The target is the cohesin loading complex subunit SCC4 homolog from Tetrapoda, possibly a single domain of it: MLAAVLPTTNPIVSSSSQEQARWWLPYYTKWAMENDHSQPLTGKQALNILHMAIEPILAHGAVLDKGRAMFLVAKCQVASAASYSPQKKTEALESAILNLNEAKTYFGMVDCKEQIRDILYLQARLYNSLGRVQERNKCSMLFRQIHQELPSHGVSLLLRL

The starting binder is a nanobody: QVQLQESGGGLVQAGESLRLSCAASGGTSSIQAMGWFRQAPGKEREFVASIMVIDEYTYAMDFVKGRFTISRDNSKNTLYLQMNSLKPEDTAVYYCAAGRRYSSFKNQNNADYWGQGTQVTVSS

The site is mostly helical. It combines hydrophobic target residues (L47, L50, I54, V73) with polar ones (H51, Q77, S95, N99) and charged ones (E55, K88, E91, E102). Numbering runs sequentially along each chain and follows no antibody scheme. All structures and shifts in binding here are computed, and none has been checked by experiment. Each step modifies the incumbent, the best design so far.

Q: Binder Y59, in CDR2, has no lasting contact with the target. What does Y59P do?

A: It is expected to reduce affinity. Proline makes no lasting contact either, so the contacts do not explain the loss. Its rigid ring may disturb the backbone supporting CDR2.

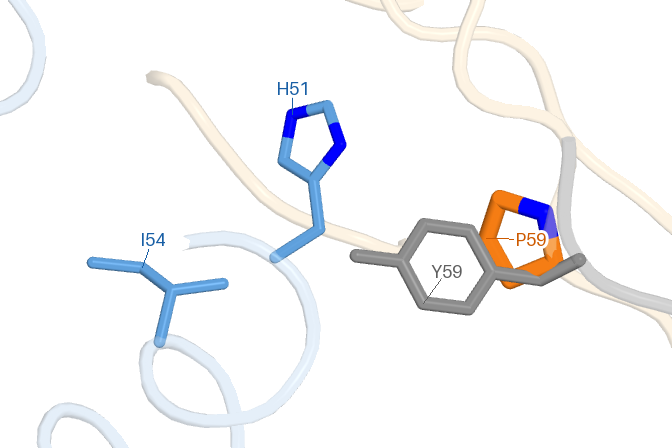
Y59P is shown with target H51 and I54, the old side chain in gray, the new one in orange and target residues in blue. Dashes in these pictures mark polar contacts in a single prediction; the description keeps to bonds found in a majority of the models.

Q: Binder D55 hydrogen-bonds to target H51, R101 engages target E102 and Y106, and S104 hydrogen-bonds to target E55. How does D55E+R101W+S104R fare?

A: The combination is expected to reduce affinity sharply. Binder E55 bonds to target Q77, W101 lies against target E102, and R104 turns to target H51 and M52. Losing the salt bridge to E102 is a plausible cost, though no replacement is isolated.

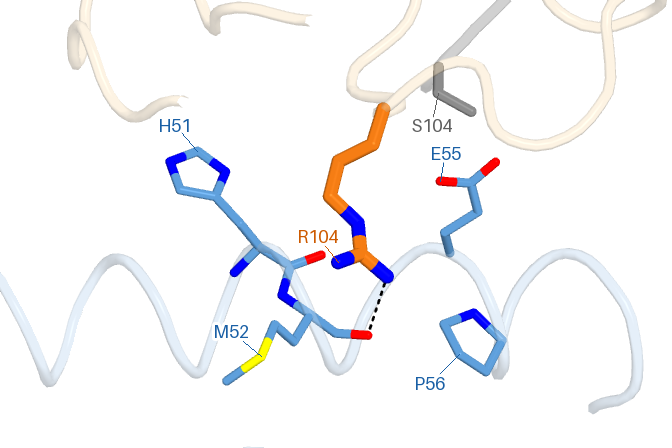
S104R is shown with target H51, M52, E55 and P56.

Q: In CDR3, binder S103 grazes target E55, while S104 hydrogen-bonds to it. What follows from S103R+S104K?

A: This pair is expected to enhance affinity and is carried forward. R103 rests on target L58, forms a salt bridge with E102 and hydrogen-bonds to Y106, while K104 lies against target E55. Long, positive side chains probably suit this acidic patch.

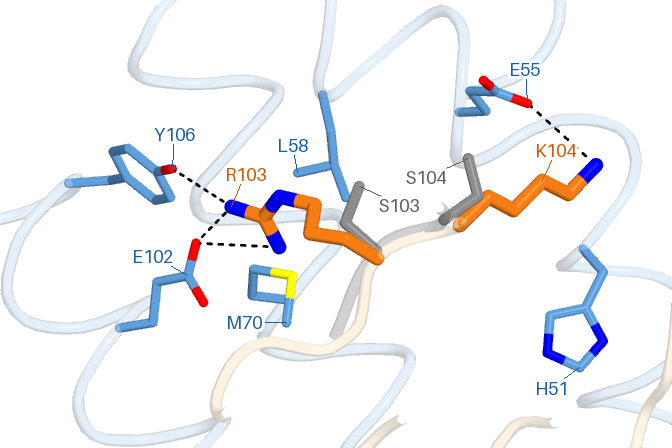
S103R+S104K is shown with target E55, L58, E102 and Y106.

Q: Binder Y57 leans on target H51, and Y102 hydrogen-bonds to that histidine and touches target V73. What about Y57D+Y102V?

A: It is expected to reduce affinity greatly. The binder can no longer be placed reliably, so there are no new contacts to read. Removing both rings may leave too little packing around target H51.

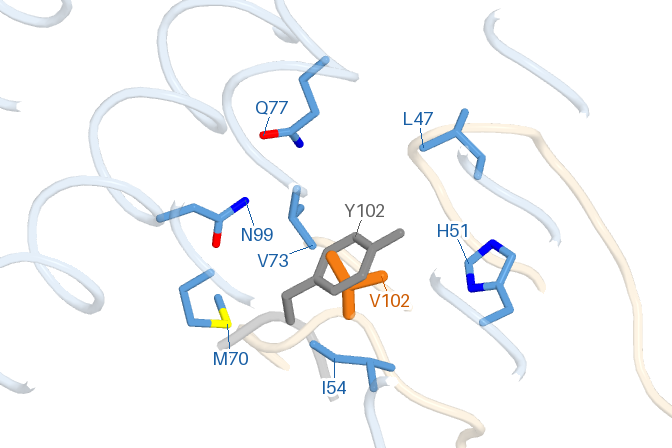
Y102V is shown with target H51, I54, M70 and V73.

Q: Binder Q32 hydrogen-bonds to target S95 and N99, binder I54 contacts target K88, E91, A92 and S95, and Y102 meets target H51 and V73. What happens with Q32E+I54T+Y102W?

A: This step is expected to reduce affinity steeply, again with no dependable binding geometry. A new negative charge, a more polar position 54 or a bulkier ring could each be responsible.

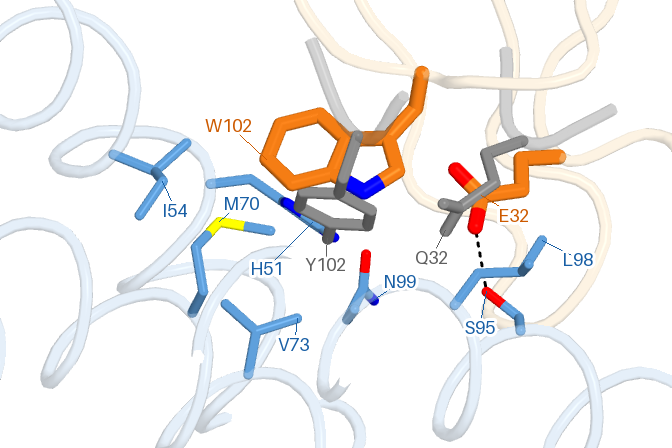
Q32E+Y102W is shown with target H51, V73, S95 and N99.

Q: Binder Y57 rests against target H51. Does Y57H matter?

A: Predicted affinity stays about level, and the incumbent stands. Histidine keeps the H51 contact, suggesting that a smaller ring suffices. Binder R103 loses its bond to target Y106 without evident cost.

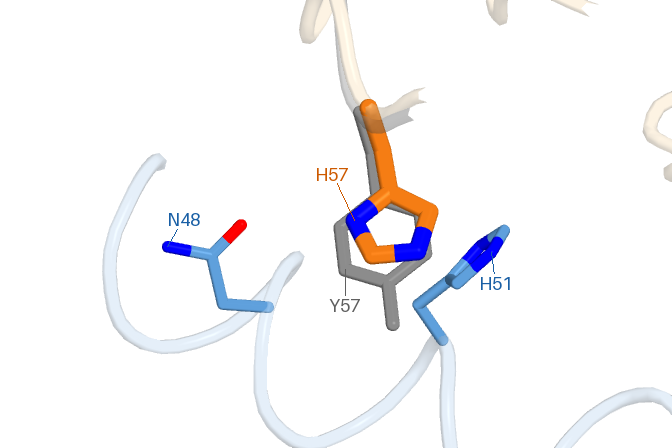
Y57H is shown with target N48 and H51.

Q: Binder Y102 hydrogen-bonds to target H51 and sits against H51 and V73. What does Y102W do alone?

A: It is expected to enhance affinity and joins the incumbent. Tryptophan gives up the hydrogen bond but reaches target L47, L50, H51, I54 and V73, probably filling this hydrophobic patch more fully. Binder I54 and D55 also gain contacts with target Y84 and K44, respectively. The earlier loss with Q32E+I54T+Y102W therefore points to Q32E, I54T or both.

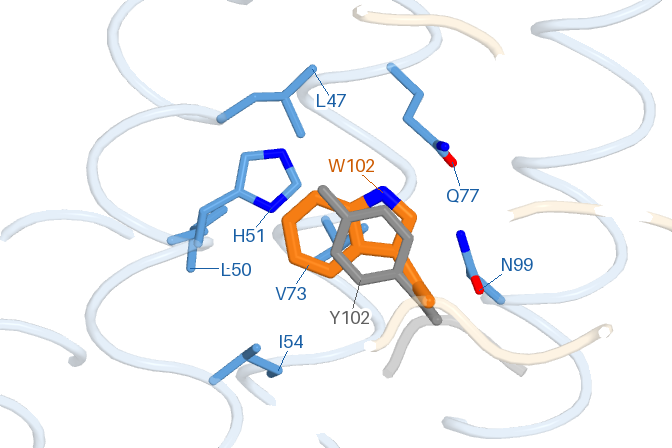
Y102W is shown with target L47, L50, H51, I54 and V73.

Q: Binder V53 has no stable contact, binder I54 touches target Y84, K88, E91 and A92, and D55 meets target K44, L47 and H51. How does V53W+I54V+D55E compare?

A: Little change in affinity is expected, so the incumbent remains. W53 finds no stable partner, V54 loses target Y84, and binder E55 keeps target L47 while bonding to Q77. Binder Y57 gains contacts as K104 loses some, including a salt bridge it had formed with target E55. These shifts may cancel.

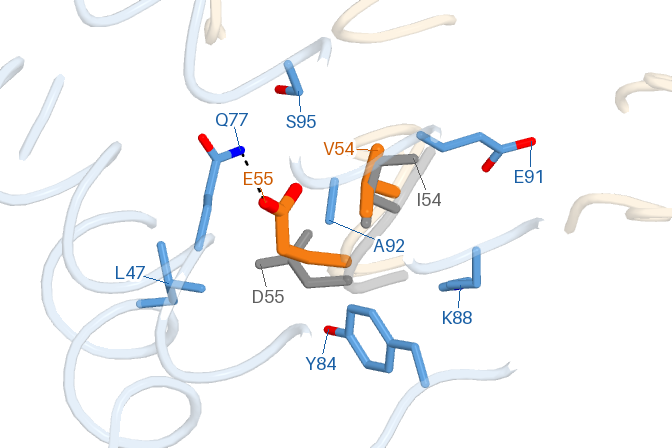
I54V+D55E is shown with target L47, Q77, Y84 and K88.

Q: With binder I54 and D55 starting from those same contacts, what does I54V+D55E give?

A: Predicted affinity again matches the incumbent's, roughly, and the pair is not kept. The contacts shift as in the previous step, suggesting that V53W contributes little there.

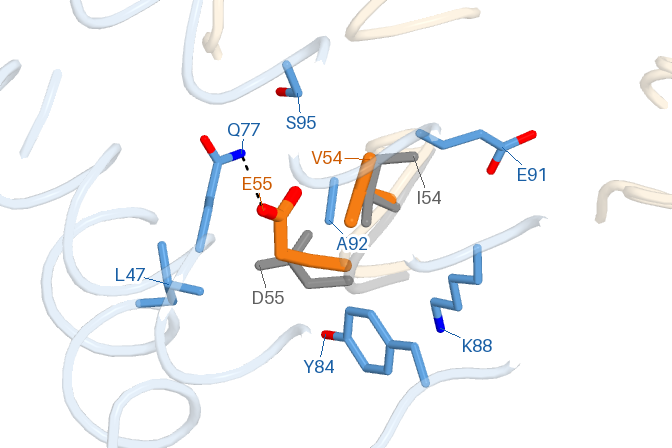
I54V+D55E is shown with target L47, Q77, E91 and A92.

Q: Binder M52 touches target H51, W102 covers the hydrophobic patch, and R103 reaches target L58 and E102. What is the effect of M52I+W102Y+R103S?

A: These replacements are expected to reduce affinity substantially. I52 only brushes target H51, and S103 only brushes target E55, although Y102 still packs broadly and bonds to H51. Undoing earlier CDR3 gains probably matters, but the share due to M52I is unknown.

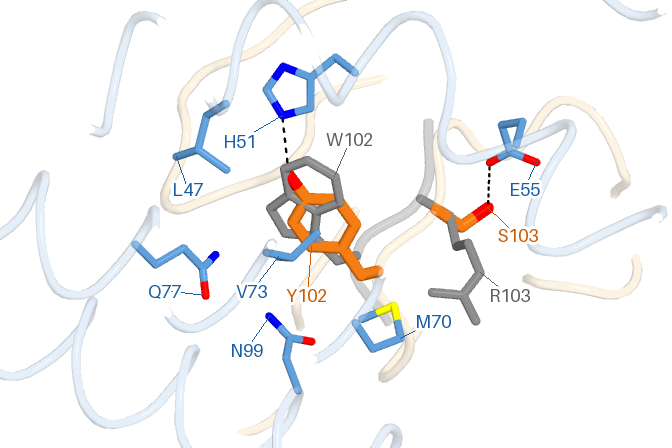
W102Y+R103S is shown with target H51, E55, M70 and V73.

Q: Binder I54 lies against target Y84, E91 and A92, and its backbone bonds to K88. What about I54V by itself?

A: Affinity is expected to hold about steady, and the incumbent keeps isoleucine. Valine preserves all these contacts, so the extra carbon seems dispensable. By comparison with I54V+D55E, D55E also looks roughly neutral.

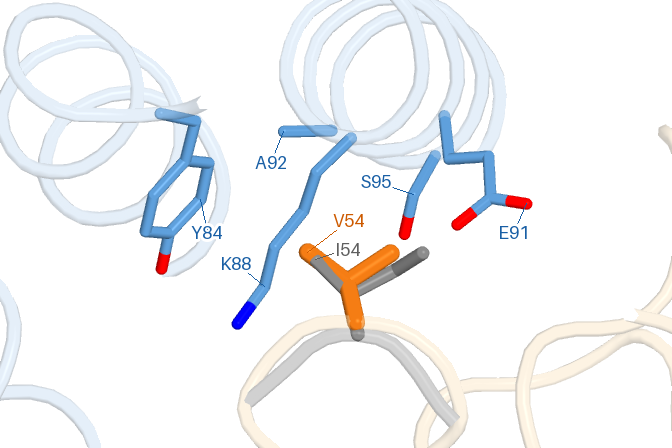
I54V is shown with target Y84, K88, E91 and A92.

Q: Binder V53 lacks a stable partner, D55 contacts target K44, L47 and H51, and Y57 lies on target N48 and H51. Where does V53W+D55E+Y57I lead?

A: Together they are expected to enhance affinity, and all are kept. I57 spans target L47, N48 and H51, binder E55 touches target L47 and bonds to Q77, and W53 still has no stable contact. Binder framework residue R72 gains a salt bridge to target E91. Since the other replacements looked neutral earlier, a snug aliphatic fit at 57 is a plausible explanation, but Y57I is not tested alone.

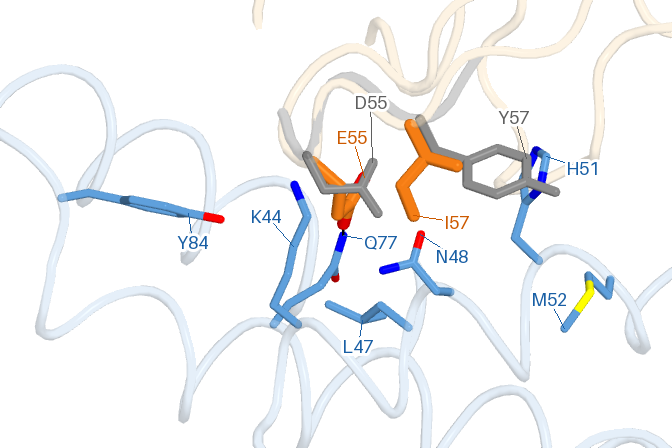
D55E+Y57I is shown with target L47, N48, H51 and Q77.

Q: Binder W102 contacts target L47, L50, H51, I54 and V73. How does W102L fare?

A: This single replacement is expected to reduce affinity sharply. Leucine merely skims target V73 and N99. Hydrophobic character alone seems insufficient without the reach of a broad ring.

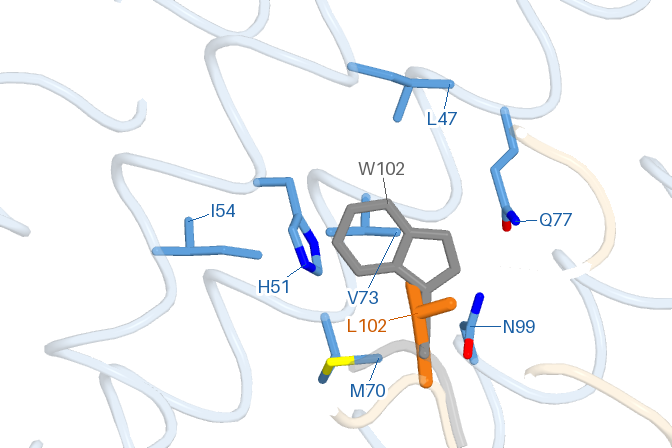
W102L is shown with target L47, H51, V73 and N99.

Q: Binder E56 forms a salt bridge with target K88, while K104 touches target H51 and bonds through its backbone to target E55. What results from E56D+K104S?

A: The pair is expected to reduce affinity. D56 retains the salt bridge, but S104 makes only glancing contact with target H51 and E55. Losing lysine's reach is the likelier cause, though the shorter acid could contribute.

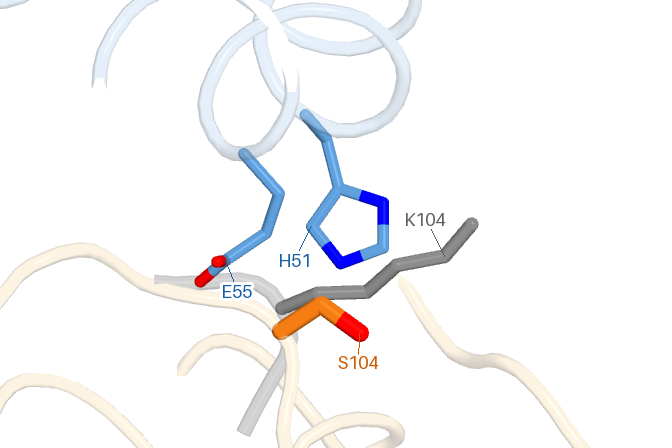
K104S is shown with target H51 and E55.

Q: Binder I54 meets target K88, E91 and A92, binder E55 meets target L47 and Q77, and K104 meets target H51 and E55. What does I54Y+E55I+K104L do?

A: It is expected to reduce affinity greatly. Y54 lies on target E91 and S95 without the K88 backbone bond, I55 keeps target L47 but loses Q77, and L104 hardly reaches target H51. The combined loss of polar anchors probably outweighs any added hydrophobic surface.

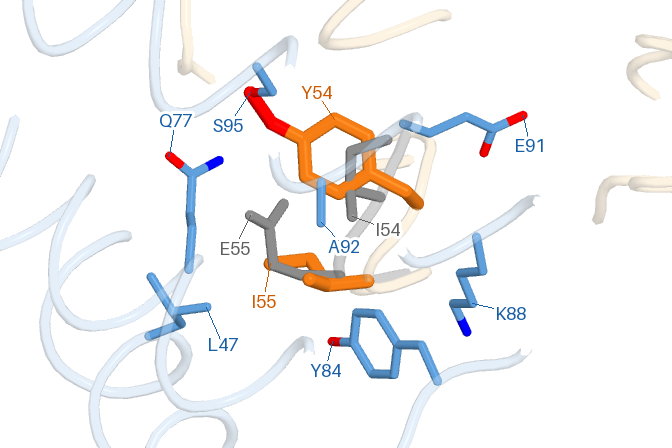
I54Y+E55I is shown with target L47, Q77, K88, E91 and S95.

The best design carries V53W+D55E+Y57I+Y102W+S103R+S104K, which together are expected to enhance affinity greatly over the start. Its sequence is: QVQLQESGGGLVQAGESLRLSCAASGGTSSIQAMGWFRQAPGKEREFVASIMWIEEITYAMDFVKGRFTISRDNSKNTLYLQMNSLKPEDTAVYYCAAGRRWRKFKNQNNADYWGQGTQVTVSS

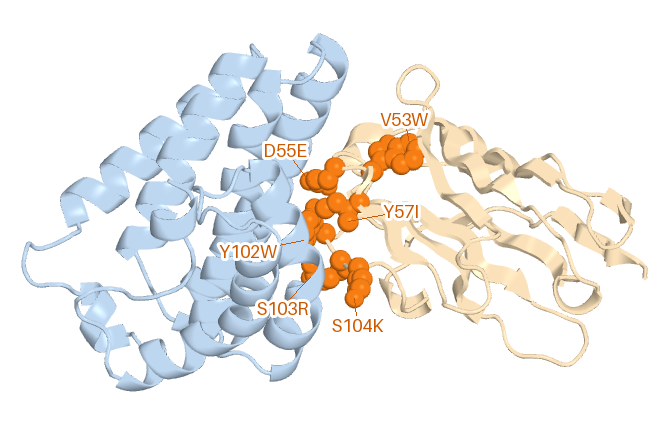
The final complex is shown with the target in pale blue, the binder in pale orange and the changed side chains as orange spheres.

For this target, the predictions favor a large aromatic at binder position 102, with tryptophan the best tried, against target L47, L50, H51, I54 and V73. They favor long, positive side chains at 103 and 104, near target E102 and E55. In CDR2, the favored design has a branched hydrophobic residue at 54, where valine also serves, isoleucine at 57, and acids at 55 and 56 facing target Q77 and K88. It also retains binder Q32 against target S95 and N99, binder M52 against target H51, and R72 against target E91, though none is tested alone. The predictions disfavor proline at 59, small aliphatic residues at 102, and combinations that strip positive charge from CDR3 or polar anchors from CDR2.